Client: I have an antibody Fv designed against a CBS-domain signal transduction protein from Pseudomonadota.

The target sequence, possibly just one domain, is: MSKPAVSELILHRSPIVMRDTATVLEACKIMQKHRIGAIIVVDEEKRPVGIFTGRDAVNRVLAKGLDGRRTLLSAVMTAKPDCVSPDWVTLDALRQMSDCGYRHLPVVKDGKIVGLVSRGDFRLMDQVRLDEETGYWERI

The starting design is: VH: EVQLVESGGGLVQPGGSLRLSCAASGFSYSVFSYHWVRQAPGKGLEWVASISLRNGNTYYADSVKGRFTISADTSKNTAYLQMNSLRAEDTAVYYCARDGFTGSFAYWGQGTLVTVSS VL: DIQMTQSPSSLSASVGDRVTITCRASQSISYKLAWYQQKPGKAPKLLIYSATSLESGVPSRFSGSRSGTDFTLTISSLQPEDFATYYCQQYRKEPYTFGQGTKVEIK

Computed backbone of the complex, before any changes:
């Protein structure tokens, strides 16, 4: 069975972007409305500068007692996140998420965001193959 | 097109001062950092200093702390390296580099030579 | 500080050879490892970022791998334009640090 590329997971999809000067509340409303767990943060020229996730909203905003109406994404986003390329095999991207505890990875080509993958984007088959590599390989 | 052009290199005596400039074009004025990396003749690459445009924080290699100061002027899209109390071991080609979203040094200038000699 | 130990310091190879260069970090750097190529008189050029991701315009014969804190750059079939010095670099945290370099020479 072939190992599909990350490019196949992101086909016909664009991540939702928000300005670094947007507030956490605005981002959380967008994530709620679109049922997504992450936003790509961009500067005034729409170049990507970071990622903001639902986990960040919990850990960096709510748990710190910050006011989401006044807190800007630039203050609580992850700048320079780990990234993958469209050419990565999907299983390898899932492996990086598992190894590093990430739920989301930006997909980058030519210095531009071309997609965003989440753990929920992976098919059951990919998760079963990862389990087989980490604990069940035959030769064993 | 992204370009970085270093200038300000030259010959200087030990204990002297020199200011390097890195003019950037084709870049956003956002959160991305400037980096200075040097290479002594026949030697490897050594990171010298960085400035983050996101928060203004500066970072220095131990070999240059207290002697070098990195700064940036976002209105001119230019970074600077003020080098004071220069020593012979500071002789090198000084490269300006910039990162992007990934944090790796994707963009480099062609370098400017600094020679510290009596 | 994070030290990067790169090996070998030099190697000789022929066109078509498979070349492997290794780099070890003194502590975890996640995937924040880059590989650069530098030719005499030129600035370094980014080849690989995030340990395994190929920079745009870099030939597919270049690849990177990670196992814990051990990183490898592989050139699957060496070409004449690949004779250069190669550096690894961690960018996980300041001070950023480079390996000492590997000079790849024509045999």
């Amino acid at each position: 069975m072939s190992k599909p590329a990350v490019s196949e997971l992101i086909l016909h999809r664009s991540p939702i972007v928000m300005r670094d000067t947007a507030t956490v509340l605005e981002a959380c409303k967008i994530m709620q409305k679109h049922r997504i767990g992450a936003i790509i943060v961009v500067d005034e020229e729409k170049r990507p500068v970071g990622i903001f996730t639902g986990r960040d909203a919990v850990n960096r905003v709510l748990a710190k007692g910050l006011d989401g109406r006044r807190t800007l994404l630039s203050a609580v986003m992850t700048a320079k996140p780990d990234c993958v390329s469209p050419d990565w095999v999907t299983l390898d991207a899932l492996r990086q998420m598992s190894d590093c505890g990430y739920r989301h990875l930006p997909v980058v080509k030519d210095g531009k965001i071309v997609g965003l993958v989440s753990r929920g984007d992976f098919r059951l088959m990919d998760q079963v193959r990862l389990d087989e590599e980490t604990g069940y390989w035959e030769r064993i | 097109e992204v370009q970085l052009v270093e200038s300000g290199g030259g010959l200087v005596q030990p204990g002297g001062s020199l200011r390097l400039s890195c003019a950037a074009s084709g870049f956003s004025y956002s959160v991305f950092s400037y980096h200075w990396v040097r290479q002594a003749p026949g030697k490897g690459l050594e990171w010298v200093a960085s400035i983050s445009l996101r928060n203004g924080n500066t970072y220095y290699a131990d070999s240059v702390k207290g002697r070098f100061t990195i700064s940036a002027d976002t209105s001119k899209n230019t970074a600077y390296l003020q080098m004071n109390s220069l020593r012979a071991e500071d002789t090198a080609v000084y490269y300006c580099a910039r990162d992007g979203f990934t944090g790796s040094f994707a963009y480099w200038g062609q370098g400017t030579l600094v020679t510290v000699s009596s | 500080d994070i030290q990067m130990t790169q090996s070998p310091s030099s190697l000789s190879a022929s066109v078509g050879d498979r070349v492997t260069i290794t780099c070890r970090a003194s502590q975890s750097i996640s995937y924040k490892l880059a590989w650069y190529q530098q030719k005499p008189g030129k600035a370094p050029k980014l080849l690989i970022y995030s340990a395994t991701s190929l920079e745009s315009g870099v030939p597919s014969r270049f690849s990177g791998s990670r196992s814990g804190t051990d990183f490898t750059l592989t050139i699957s079939s060496l070409q004449p334009e690949d004779f250069a010095t190669y550096y690894c670099q961690q960018y996980r945290k300041e001070p950023y640090t480079f390996g000492q370099g590997t000079k790849v020479e024509i045999k």

How does it sit?

Consultant: All structures and outcomes here are computed, and no experiment supports them. I number each chain sequentially, using HC for the heavy chain and LC for the light; residues without either label are the target's.

HC Phe101 lies in a largely hydrophobic patch formed by Pro48, Val49, Gly50, Pro81, Cys83, Pro106, Val108 and Ile113, with HC Val31 and HC Phe32 also against Val49. Lys80 makes a salt bridge with HC Asp99 and a hydrogen bond with HC Ser33, while Asp82 pairs with LC Lys32. LC Tyr31 rests on a helix, and LC Ser53 and LC Ser56 hydrogen-bond to Trp88 and Asp110, respectively.

Client: What does HC Phe101Leu, in CDR-H3, do?

Consultant: Predicted affinity falls sharply. The phenyl ring spans the patch from Pro48 to Ile113, whereas the leucine variant cannot be placed reliably. Leucine is hydrophobic too, but smaller and branched, so I infer that this site needs the breadth of a flat ring.

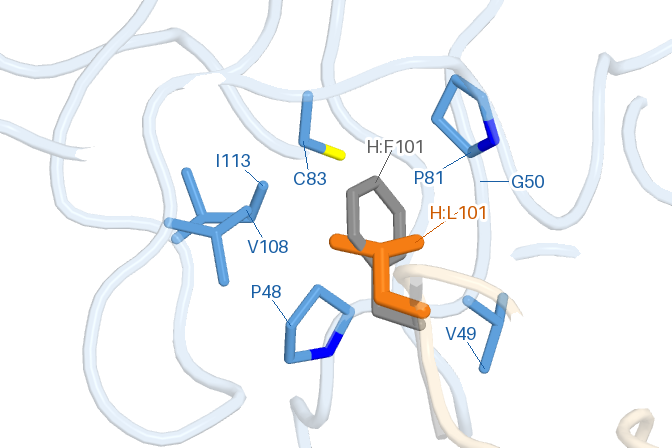
HC Phe101Leu near Pro48, Val49, Cys83, Val108 and Ile113, with the old side chain gray, the new one orange and target residues blue. The close-ups each come from a single predicted structure, whose polar contacts are dashed; only those that persist from model to model count as bonds in the text.

Client: And LC Ser30Lys, in CDR-L1?

Consultant: That is predicted to be tolerated, with no real gain. Serine's hydrogen bond to Asp82 gives way to lysine resting against Cys100, which may be an even trade. The starting design remains the current lead.

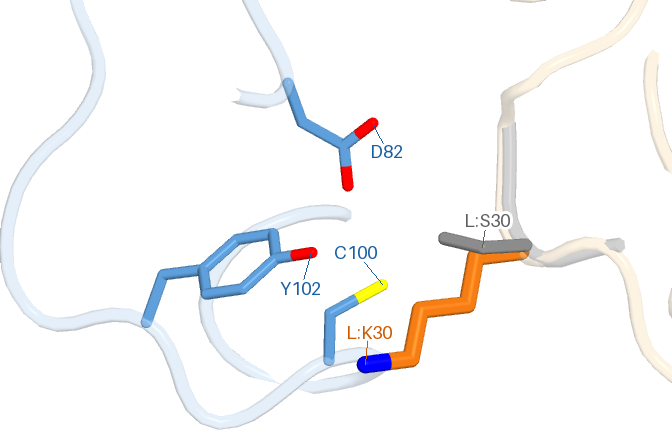
LC Ser30Lys with target residues Asp82, Cys100 and Tyr102.

Client: How does HC Phe101Glu fare?

Consultant: It ranks far lower, and no dependable binding arrangement emerges. The swap removes the ring from Val49, Val108 and their neighbors and offers a carboxylate, which is probably costly to strip of water against such a nonpolar surface.

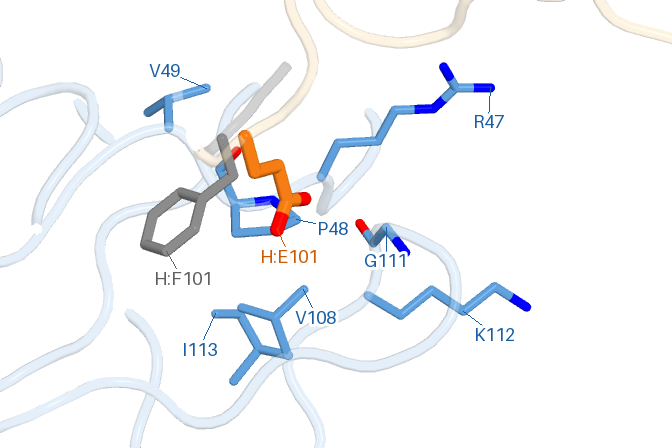
HC Phe101Glu, overlaid on the earlier design's pose, near Arg47, Pro48, Val49, Val108 and Ile113.

Client: What about LC Tyr31Asp, in CDR-L1?

Consultant: It is predicted to be severely damaging. Tyrosine leans on Gln96 and Cys100 in the helix; with aspartate, the model settles on no convincing complex. The short side chain probably cannot cover that surface, and its charge may be unwelcome near Asp82 and Asp99.

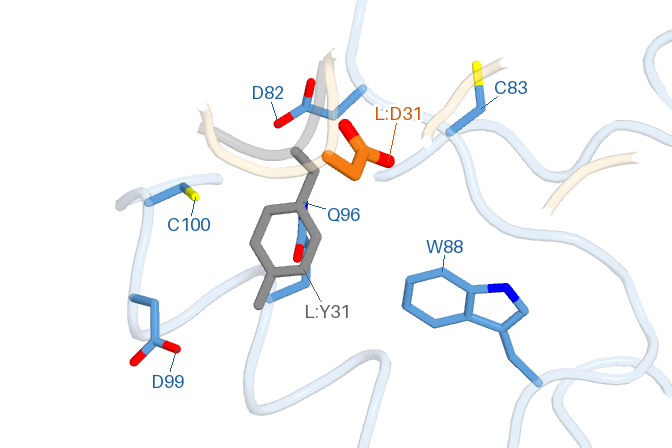
LC Tyr31Asp with Asp82, Trp88, Gln96, Asp99 and Cys100.

Client: What happens with LC Ser53Ile, in CDR-L2?

Consultant: The ranking is essentially unchanged. Isoleucine gives up serine's hydrogen bond to Trp88 and lies along Cys83, Val84 and Ser85. Val108 gains contact with LC Tyr49 but loses it with HC Phe101. These changes seem to cancel, and the serine stays.

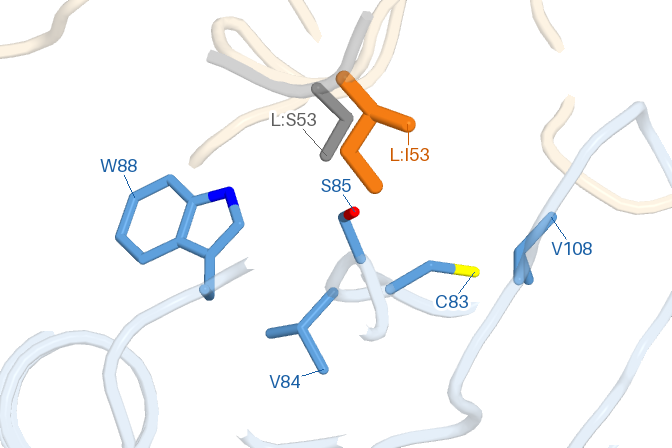
LC Ser53Ile beside Cys83, Val84, Ser85, Trp88 and Val108.

Client: What does a round with HC Ser28Phe, in CDR-H1, give?

Consultant: The modelled interface deteriorates badly. Serine only grazes Glu45 and Arg47, yet the phenylalanine variant has no trustworthy placement. Such light contacts don't explain so large a loss, though a bulky ring may fit poorly beside this charged loop.

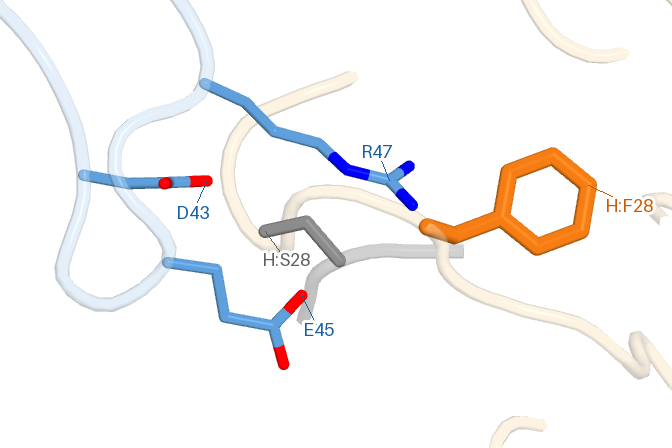
HC Ser28Phe, overlaid on the earlier design's pose, with Asp43, Glu45 and Arg47.

Client: And LC Tyr49Trp, in the framework next to CDR-L2?

Consultant: Predicted affinity rises. Tyrosine just brushes Ser85 and Val108, while tryptophan sits firmly against both and also against Cys83 and Val84. The larger ring system appears to fill space at the edge of the hydrophobic patch. This variant becomes the current lead.

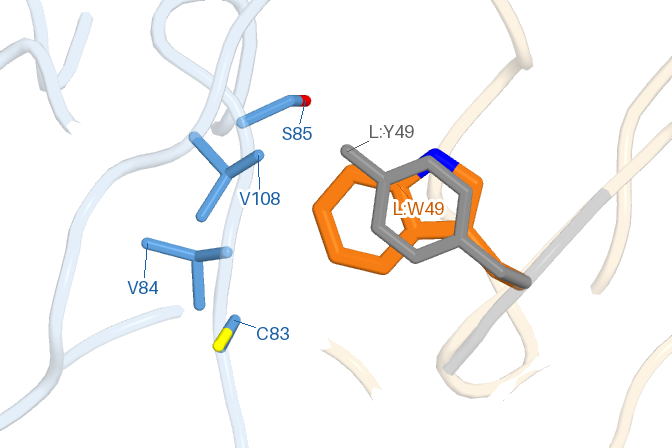
LC Tyr49Trp with Cys83, Val84, Ser85 and Val108.

Client: On that design, what does HC Phe101Arg do?

Consultant: It is computed to be highly unfavorable. The ring's contacts across the patch give way to a complex too uncertain to describe. Arginine is large, but also flexible and charged. Taken with leucine and glutamate, it suggests that this site wants bulk, flatness and hydrophobicity together.

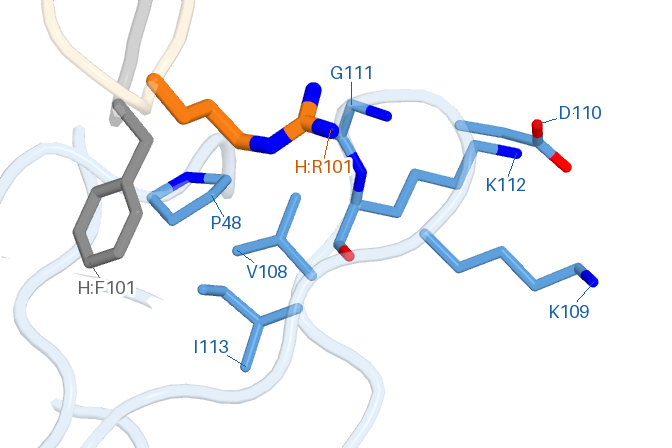
HC Phe101Arg, overlaid on the earlier design's pose, near Pro48, Val108, Asp110 and Ile113.

Client: How about HC Asp99Ser, in CDR-H3?

Consultant: Predicted affinity drops steeply. Aspartate sits against Lys80 in a salt bridge, and the serine variant finds no reliable fit. A neutral hydroxyl cannot balance the lysine's charge, so that ion pair is likely an anchor.

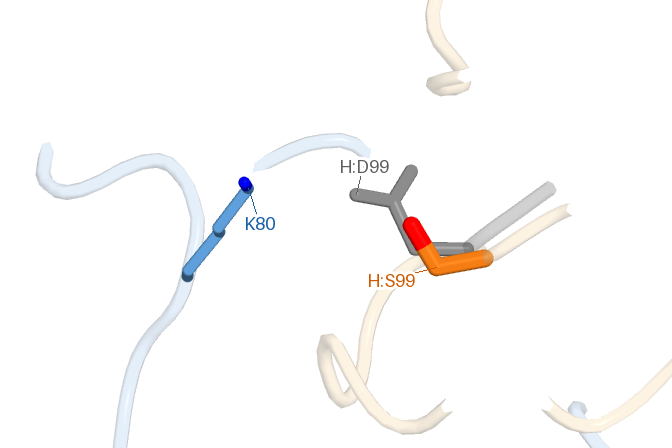
HC Asp99Ser with the target's Lys80.

Client: And LC Lys32Arg, in CDR-L1?

Consultant: This swap is predicted to be advantageous. Arginine keeps both the hydrogen bond to the Lys80 backbone and the salt bridge with Asp82, with somewhat less packing against Asp82 here. The contacts alone don't explain the gain, although a guanidinium group may bridge the two partners with better geometry. It joins LC Trp49 in the current lead.

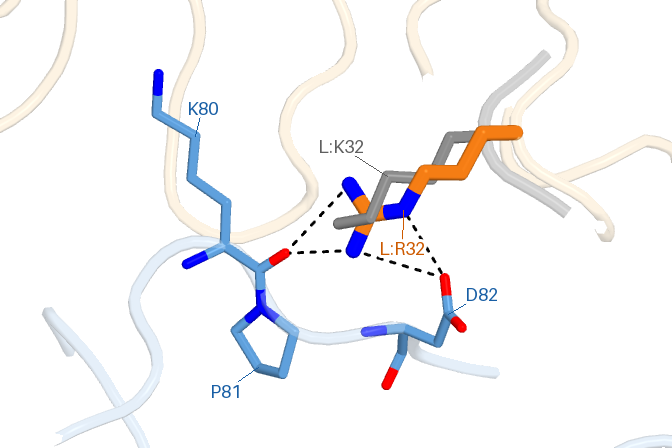
LC Lys32Arg with Lys80, Pro81 and Asp82.

Client: What comes of LC Thr52Ile, in CDR-L2?

Consultant: The modelled interface improves. Threonine hydrogen-bonds to Trp88; isoleucine instead nestles against Trp88 and Asp92. Nearby, LC Tyr31 gains packing and hydrogen bonding with Asp92, and LC Ser30 gains a hydrogen bond to the target's Asp99. A nonpolar side chain plausibly suits the indole and helps CDR-L1 settle against the helix. The current lead takes this swap too.

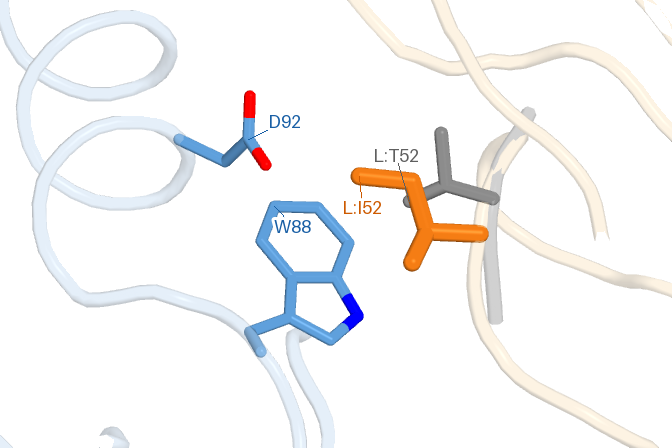
LC Thr52Ile with Trp88 and Asp92.

Client: What about LC Ser56Arg, also in CDR-L2?

Consultant: It ranks about level with the current lead. Serine hydrogen-bonds to Asp110, and arginine lies against that residue without forming a salt bridge. Opposite charges evidently need not pair just because they are close. The swap is not kept.

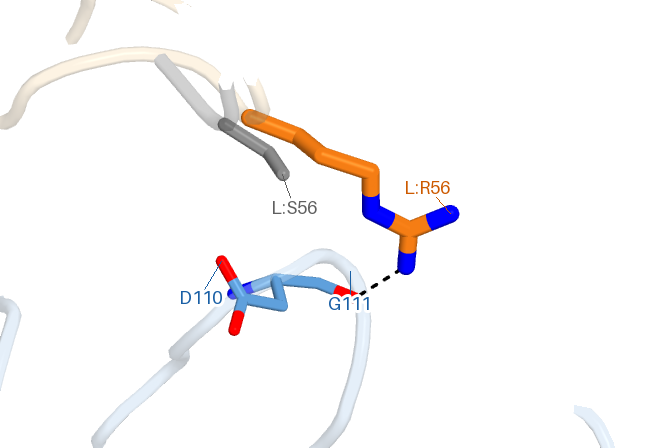
LC Ser56Arg near Asp110 and Gly111.

Client: And HC Gly103Glu, in CDR-H3?

Consultant: The design ranks much lower. Glycine only skims Lys80; glutamate presses against it but forms no salt bridge. HC Asp99 loses its packing with Lys80 and LC Trp49 loses Val84, although HC Arg54 picks up Ala79. The added side chain may crowd a lysine that already has a partner, or the loop may need glycine's flexibility.

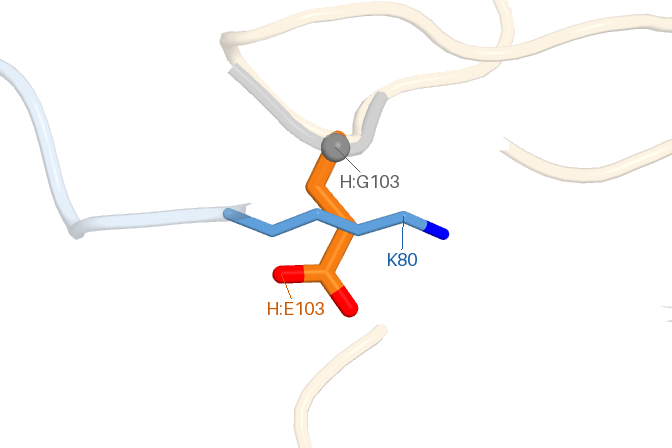
HC Gly103Glu with the target's Lys80.

Client: How does LC Ser53Glu do?

Consultant: A large fall in affinity is predicted. In the current lead, this serine hydrogen-bonds to Ser85 and Trp88, and with glutamate the binding geometry is unresolved. Isoleucine is tolerated here in the starting design, so losing the hydroxyl is probably not the whole cause. The negative charge or longer reach is the likelier problem.

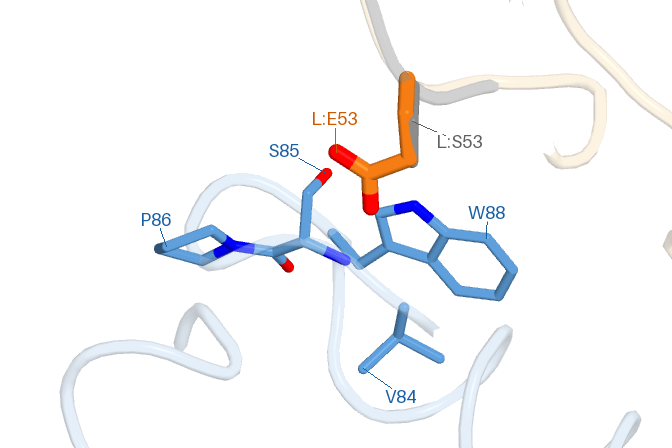
LC Ser53Glu, overlaid on the earlier design's pose, with Val84, Ser85, Pro86 and Trp88.

Client: What about LC Tyr31Asn?

Consultant: That is computed to be unfavorable. In the current lead, tyrosine lies across Trp88, Asp92, Arg95 and Gln96 and hydrogen-bonds to both the side chain and backbone of Asp92. Asparagine reaches only Gln96, touching it and hydrogen-bonding to it. LC Ser30 loses its bond to the target's Asp99, LC Ser50 its packing with Trp88, and LC Ile52 its contact with Asp92, while HC Tyr29 gains Arg47. As with aspartate, a short side chain seems unable to replace the ring.

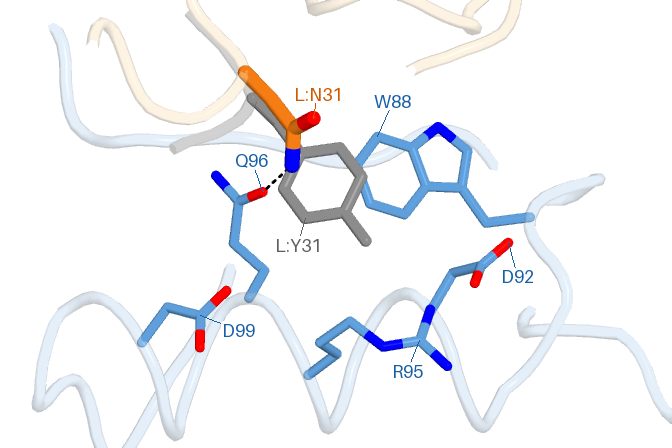
LC Tyr31Asn with the target's Trp88, Asp92, Arg95, Gln96 and Asp99.

Client: Which design is best overall?

Consultant: The one with LC Lys32Arg + Tyr49Trp + Thr52Ile and an unchanged heavy chain. It ranks far higher than the start, and its interface is predicted with confidence.

Its sequence is: VH: EVQLVESGGGLVQPGGSLRLSCAASGFSYSVFSYHWVRQAPGKGLEWVASISLRNGNTYYADSVKGRFTISADTSKNTAYLQMNSLRAEDTAVYYCARDGFTGSFAYWGQGTLVTVSS VL: DIQMTQSPSSLSASVGDRVTITCRASQSISYRLAWYQQKPGKAPKLLIWSAISLESGVPSRFSGSRSGTDFTLTISSLQPEDFATYYCQQYRKEPYTFGQGTKVEIK

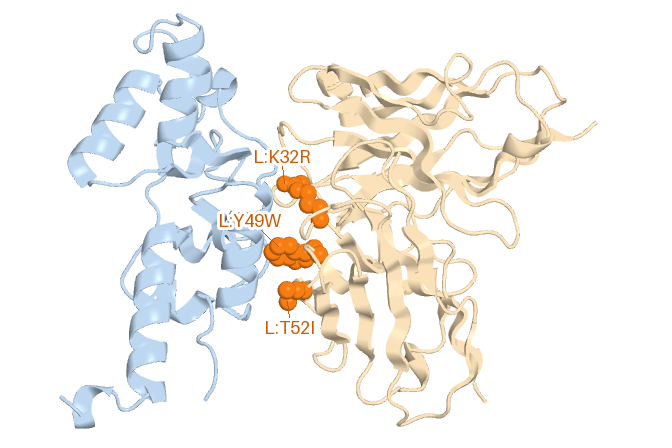
The whole final complex, with the target pale blue, the binder pale orange and side chains that differ from the start as orange spheres.

Client: So what does this target want from a binder?

Consultant: The predictions favor aromatic coverage of the hydrophobic patch, with HC Phe101 across Val49, Pro106 and Ile113 and LC Trp49 alongside over Cys83, Val84 and Val108. They favor complementary charges on the adjoining loop: HC Asp99 for Lys80 and LC Arg32 for Asp82. Around Trp88 and the helix bearing Asp92, they prefer the nonpolar LC Ile52 and the ring and hydroxyl of LC Tyr31.

LC positions 30, 53 and 56 allow some change, though without predicted gain. The predictions argue against smaller or charged replacements for HC Phe101, short polar residues at LC 31, removing the charge of HC Asp99, a bulky ring at HC 28, and glutamate at HC 103 or LC 53.